# Nanobody variants against the thiamine biosynthesis protein ThiS

The target is ThiS, a small sulfur-carrier protein of thiamine biosynthesis, from Actinobacteria bacterium RBG_13_35_12. The binder is a 123-residue nanobody, numbered sequentially along its chain. All structures and outcomes are computed, and no binder has been made or tested.

Target sequence: MLRIDLKFAGYFRKFIKEEKEYIKISLENPSTVRDILTNFDIDFRKIKVKPIIIVNGHVYSLDYVVKDGDEVILMNMMSGG

Starting nanobody: QVQLQESGGGLVQAGGSLRVSCAASGRTSNLKAMAWFRQAPGKEREFLAAMLRHDLRVYGDSVRGRFTISRDYAKNSVDLQLDGLRPEDTAVYYCAASFRSGNPLSSSDYAYWGQGTQVTVSS

Predicted starting complex, target first:
């Protein structure tokens, strides 16, 4: 059983109406962030911003496989330049 | 369409345990989420836990570590194990279901609801 915390930040806050910061998630098997997010009705092909994943202060893609205890933040790339 | 029937509520002493079950019938194959909420008199409906596709489980902060959601494939049910019960856990416990992905914590994202089962925790 893996236990992670997931936060929607920046542009992605519109997919969560609550002011709460983290969603507590338990998984039986390792999963990518992409697979987890299929439960949240997010179509990344239609989104105009570039998503990034922050896990414990480090940047990853949606293909990152979560580990027990991870704090995962989904947000948009702010500094495209 | 889907119909939901809760069971397993009752009276239990503080510190005790109880399991509530939600049986789903009808067109269940495309359900995206099944969740448990509760509502005490005079309070707003509170999210407890949700079972999403691929057995992904989501829990509310107030019940962290005390409640466990599980799926029983033989009974086609989603169960909530309530451990360490306290008098403030006294409420009607509701099962909810949705055919769409969305915010699993929001009661407005669930179109189908059971009638509820009463859980009463005595001091």

The target site comprises a strand (I23 to L27), helical residues (F15, D35, I36, T38, N39) and nearby loops. The starting nanobody has no reliably modelled position on the target and serves as the first parent sequence.

## H54L+L56V

As a variant of the starting nanobody, H54L+L56V is predicted to be a much stronger binder. A defined complex emerges, with these CDR2 residues against the target: L54 on D35 and V56 on L27. Both offer nonpolar packing surface, although their contributions are not separated here. This variant becomes the parent sequence.

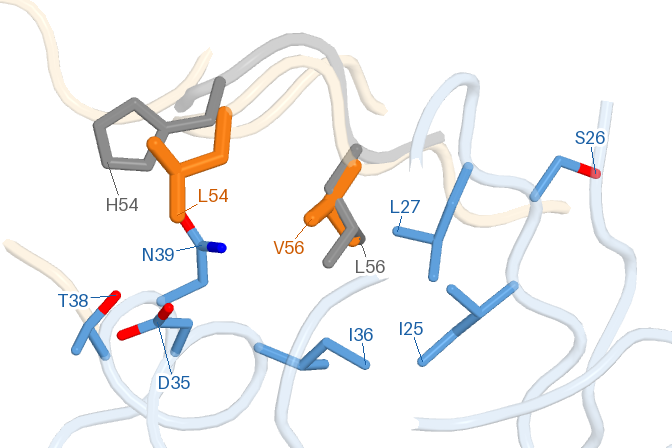
H54L+L56V near target L27, D35 and I36, with old side chains gray, new ones orange and target residues blue. In every panel, a dashed line is a polar contact in that particular model; the description keeps to bonds found in a majority of the models.

## L105M

Computed for L105M in CDR3: essentially unaltered binding. Methionine keeps leucine's packing on target K20 and I23 but loses E18, suggesting that this last contact is dispensable. The parent sequence stays.

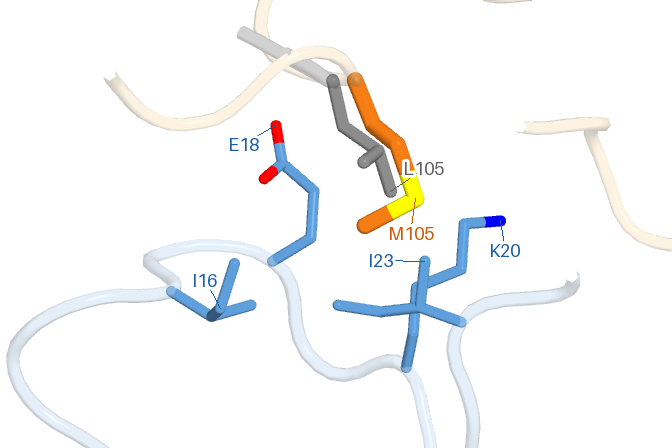
L105M near target E18, K20 and I23.

## P104L

Once P104L is introduced in CDR3, predicted binding becomes much weaker. Proline packs on target F40, whereas leucine finds no stable partner. Binder S101 loses target T38 and N39, while binder G102 and D109 gain bonds to N39 and K17. The loop appears to rearrange, obscuring any single cause, and P104 is retained.

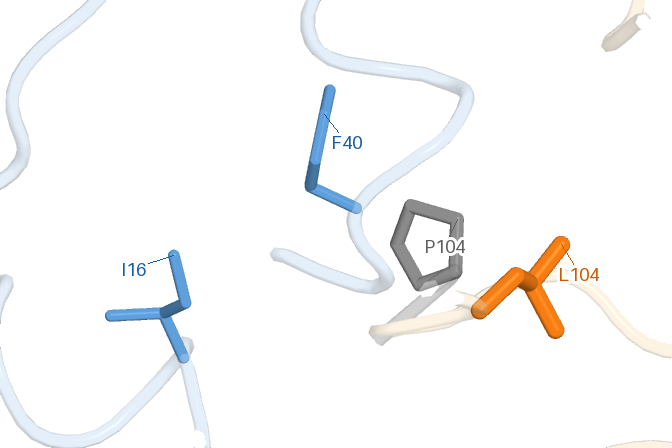
P104L near target I16 and F40.

## L52Y+Y59N

The CDR2 variant L52Y+Y59N is predicted to be a far weaker binder and is discarded. In the parent, L52 packs on target N39 and Y59 forms a backbone hydrogen bond with target K24. The variant cannot be placed reliably, so neither replacement can be singled out.

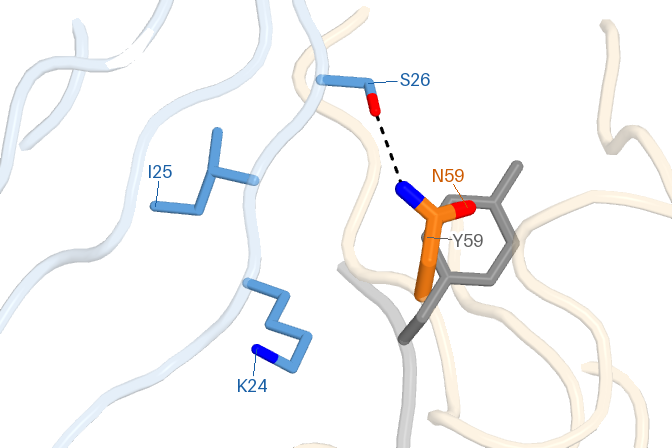
Y59N near target K24, I25 and S26.

## R53L

Computed for R53L in CDR2: much weaker binding. The backbone hydrogen bond to target N39 survives, but leucine's nonpolar side chain cannot reproduce arginine's bond to T38, a loss that may contribute. R53 is kept.

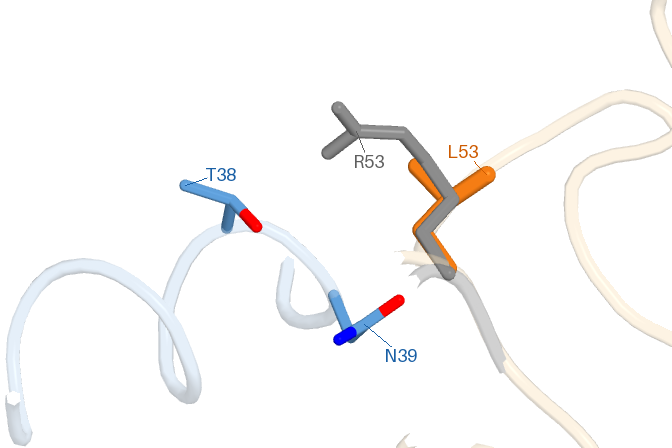
R53L near target T38 and N39.

## R53T+R57Y

With R53T+R57Y in CDR2, the binder is predicted to be neither tighter nor weaker. T53 gives up target T38 but adds a hydrogen bond to N39. Y57 keeps the backbone bond to target S26, loses M1 and exchanges the E28 salt bridge for a hydrogen bond, while binder D55 gains packing on E28. These changes may offset each other, and the parent sequence is unchanged.

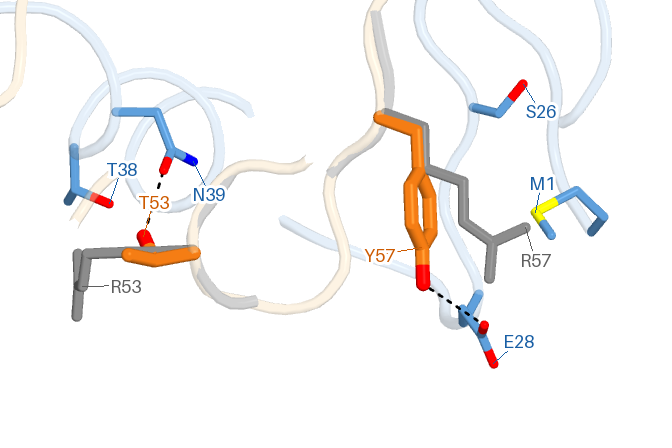
R53T+R57Y near target M1, S26, E28, T38 and N39.

## V56L

The reversion V56L is modelled as a much weaker binder. Leucine reaches target I25 and I36 as well as L27, yet binder L54 loses its packing on D35. The larger side chain may displace its neighbors despite making additional hydrophobic contacts. Valine, shown here to matter individually, is retained.

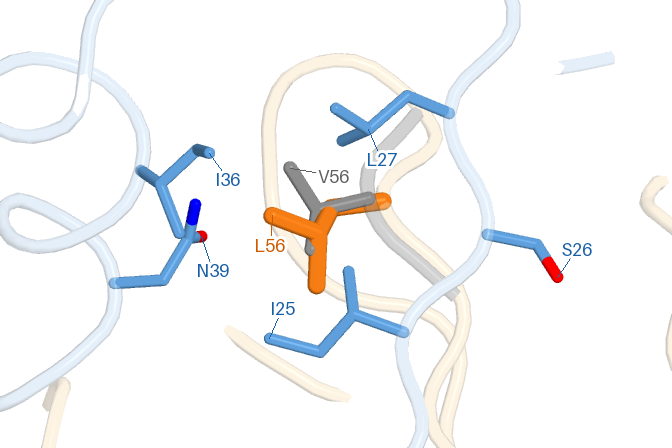
V56L near target I25, L27 and I36.

## R53N

Computed for R53N: far weaker binding. Arginine bonds to target T38 and N39, but with the shorter asparagine no dependable complex forms. Polarity alone appears insufficient at this position, and R53 stays.

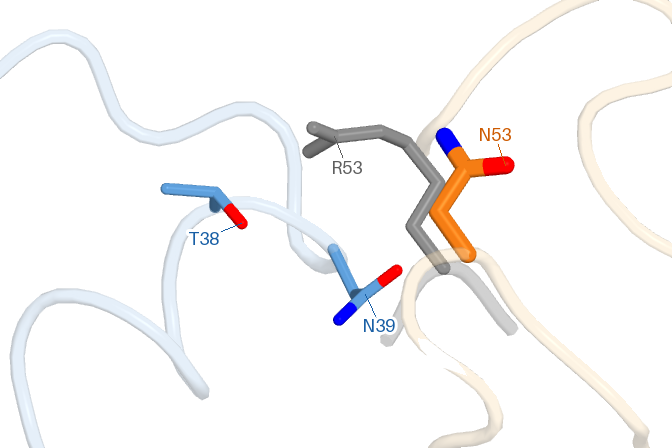
R53N near target T38 and N39.

## P104Y

Once P104Y is introduced, the nanobody becomes a much weaker predicted binder. Tyrosine keeps target F40, packs on N39 and hydrogen-bonds to its backbone. Binder S101 shifts from target T38 and N39 to D41, and binder N103 meets K17. These contacts do not clearly explain the decline, and the variant is dropped.

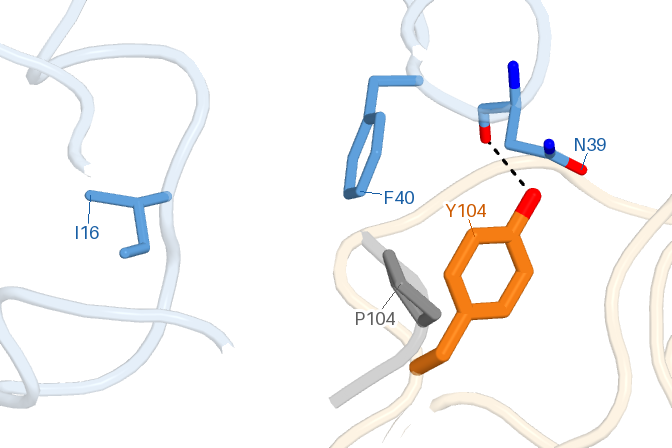
P104Y near target I16, N39 and F40.

## L52Y+L54N

As a variant of the parent sequence, L52Y+L54N is expected to bind far more weakly and is rejected. The leucines pack on target N39 and D35, whereas the variant's placement is uncertain. Both variants containing L52Y fail to dock clearly, which suggests poor tolerance of its bulk without isolating it.

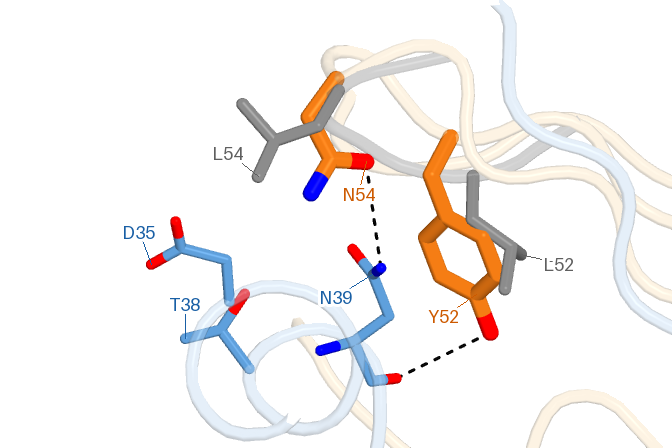
L52Y+L54N near target D35, T38 and N39.

## R57H+P104N

Computed for R57H+P104N: much weaker binding. H57 keeps target M1 and S26 but loses E28. N104 leaves target F40 and only grazes N39, while the surrounding loop exchanges contacts as it does with P104L. Either replacement could be responsible, and neither is kept.

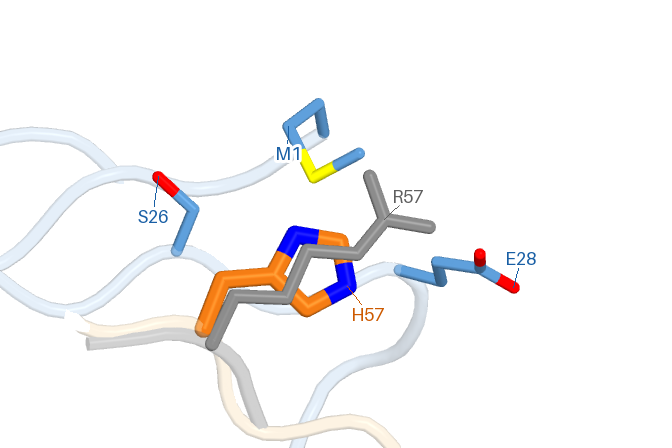
R57H near target M1, S26 and E28.

## R53V+V56I

With R53V+V56I, predicted binding becomes far weaker. The parent's contacts with target T38, N39 and L27 give way to an unresolved arrangement. The pair is set aside, and its failure is consistent with the earlier penalties for a nonpolar residue at binder position 53 and a larger one at 56.

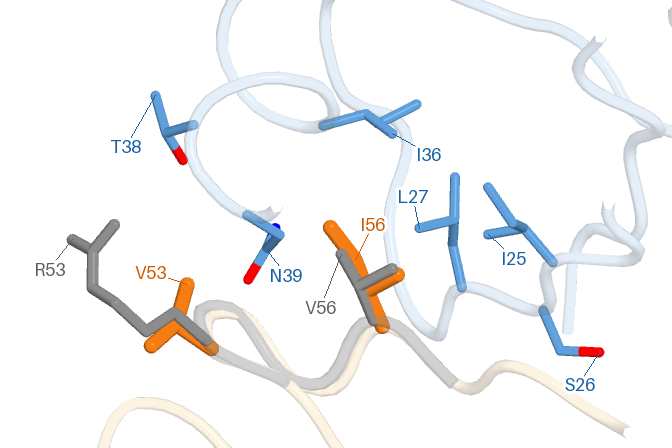
R53V+V56I near target L27, I36, T38 and N39.

## P104I+L105E

P104I+L105E is predicted to be a much weaker binder than the parent sequence, which stands. I104 keeps target F40. E105 forms a salt bridge with target K20 but loses E18 and I23, and binder S101 stops packing on N39. The new charge pair may not repay the lost packing.

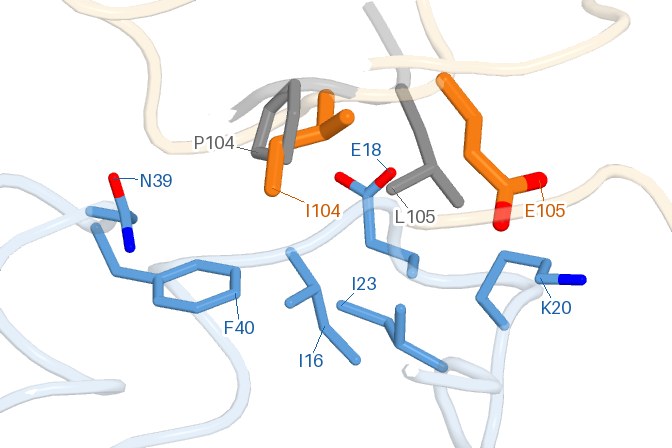
P104I+L105E near target E18, K20, I23 and F40.

## R57M

Computed for R57M: tighter binding. Methionine keeps the packing on target M1 and S26 and the backbone bond to S26, and trades the E28 contact, including its salt bridge, for packing on L27. A flexible nonpolar chain plausibly gains more here than an exposed charge pair provides. This variant becomes the parent sequence.

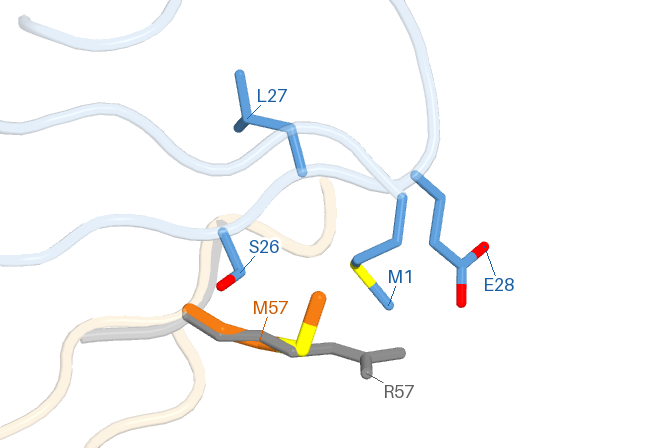
R57M near target M1, S26, L27 and E28.

## R53Y+V58I

Once R53Y+V58I is introduced in CDR2, modelled binding becomes far weaker. In the new parent, R53 bonds to target N39 through its backbone and V58 packs on I23. The variant has no trustworthy binding position, leaving the cause open, and is discarded.

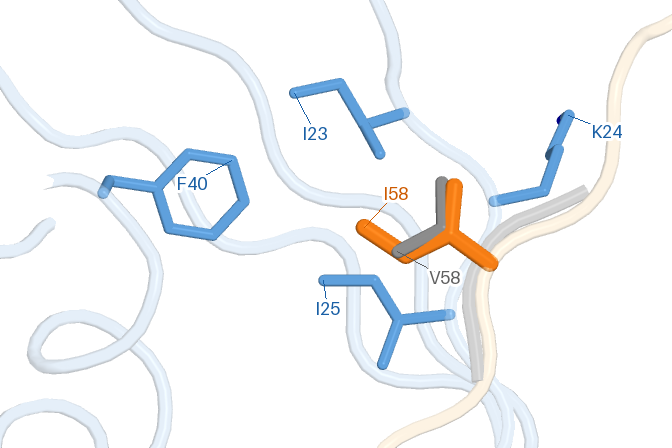
V58I near target I23, I25 and F40.

## R53Y+Y59I

The variant R53Y+Y59I is predicted to be a much weaker binder and is not adopted. The backbone bonds to target N39 and K24 persist, and I59 adds packing on K24, but binder L54 loses D35. Y53, shared with the preceding variant, may disturb its neighbor, although it is never tested alone.

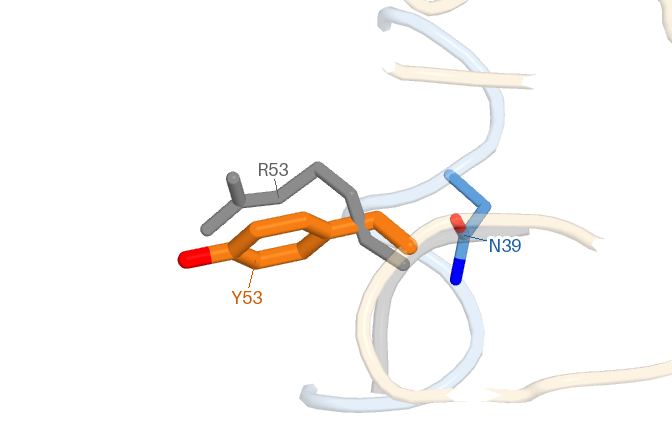
R53Y near target N39.

## Y59S+P104F

Computed for Y59S+P104F: tighter binding. S59 preserves the backbone bond to target K24, which needs no aromatic ring, and F104 packs on N39 as well as F40. Binder S101 loses its hold on T38 and N39, while binder N103 gains packing and a hydrogen bond at target K17, and D109 forms a salt bridge with it. Phenylalanine may suit this surface without tyrosine's hydroxyl, but the credit cannot be divided between the replacements. Both enter the parent sequence.

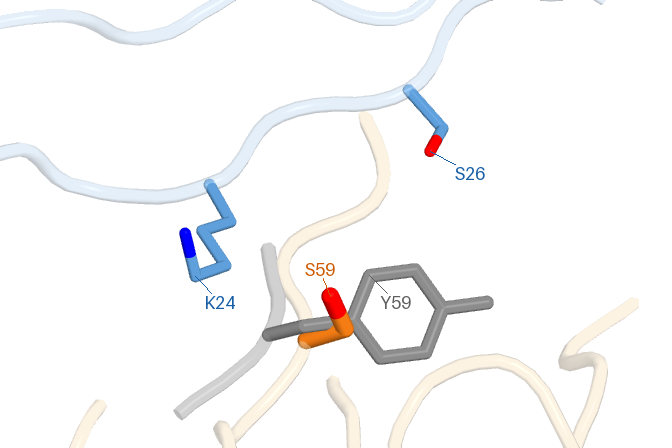
Y59S near target K24 and S26.

## S101V+G102R

With S101V+G102R in CDR3, the nanobody becomes a far weaker predicted binder. V101 packs on target N39, which serine only brushes, and binder F104 gains I23. However, R102 loses glycine's backbone bond to N39 and scarcely reaches F15 and D41, while the bonds from binder N103 and D109 to K17 disappear. The parent sequence is retained.

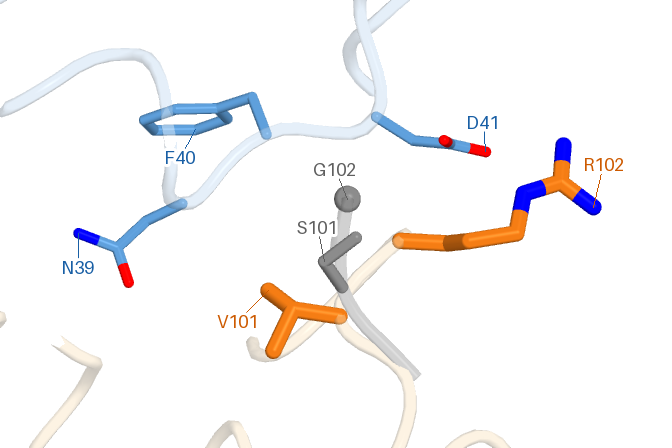
S101V+G102R near target N39, F40 and D41.

## G102R

G102R alone is also predicted to be a much weaker binder and is rejected. The same bonds to target N39 and K17 are lost, although binder S101 now packs on N39. This replacement is therefore sufficient for a large penalty, probably because the loop needs glycine's small size or backbone flexibility.

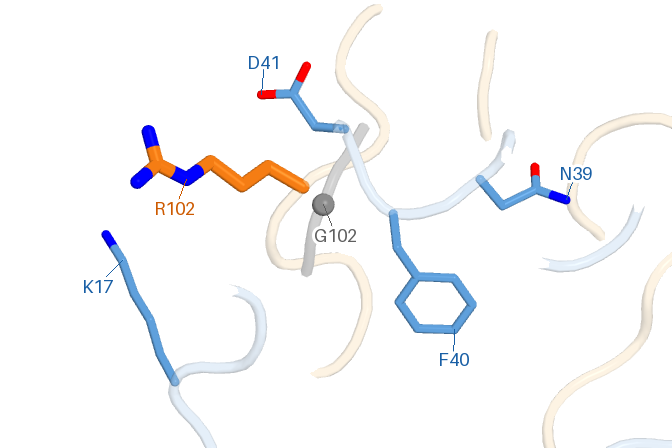
G102R near target K17, N39, F40 and D41.

## Final design and interface requirements

The best design carries H54L+L56V+R57M+Y59S+P104F. It has a confidently modelled interface and is predicted to bind far better than the starting nanobody.

Final sequence: QVQLQESGGGLVQAGGSLRVSCAASGRTSNLKAMAWFRQAPGKEREFLAAMLRLDVMVSGDSVRGRFTISRDYAKNSVDLQLDGLRPEDTAVYYCAASFRSGNFLSSSDYAYWGQGTQVTVSS

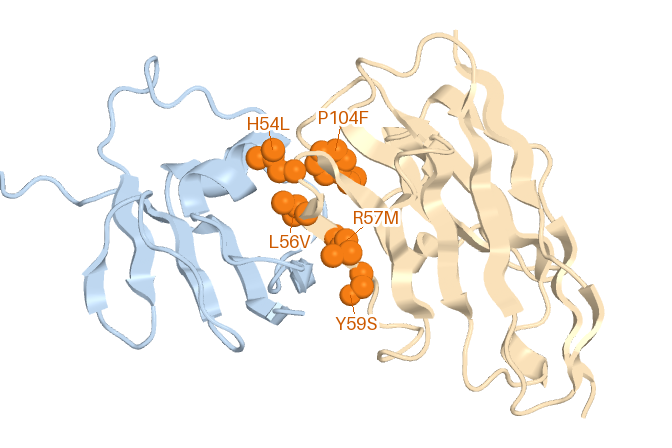
The final complex, with the target pale blue, the binder pale orange and side chains that differ from the start as orange spheres.

Along the target strand, the predictions favor backbone pairing supported by well-fitted nonpolar side chains. Binder M57 and S59 bond to the backbone of target S26 and K24, and framework D61 forms a salt bridge with K24. Binder V56 packs on L27 and I36, M57 on M1 and L27, and V58 on I23. At the helix, the favored binder has leucines at 52 and 54 against target N39 and D35, and R53 bonded to T38 and N39.

In CDR3, the predictions favor glycine at 102 beside target N39 and, together with S59, phenylalanine at 104 against N39 and F40. Binder N103 and D109 hold target K17, although D109 also lies near the like charge of E18. Position 105 tolerates leucine or methionine.

The predictions disfavor leucine at binder position 56, arginine at 102, leucine or asparagine at 53, and leucine or tyrosine as single replacements of P104. Tyrosine at 52 or 53 is suspect but appears only in combinations. Additional contacts do not guarantee better predicted binding, especially when neighboring residues lose theirs.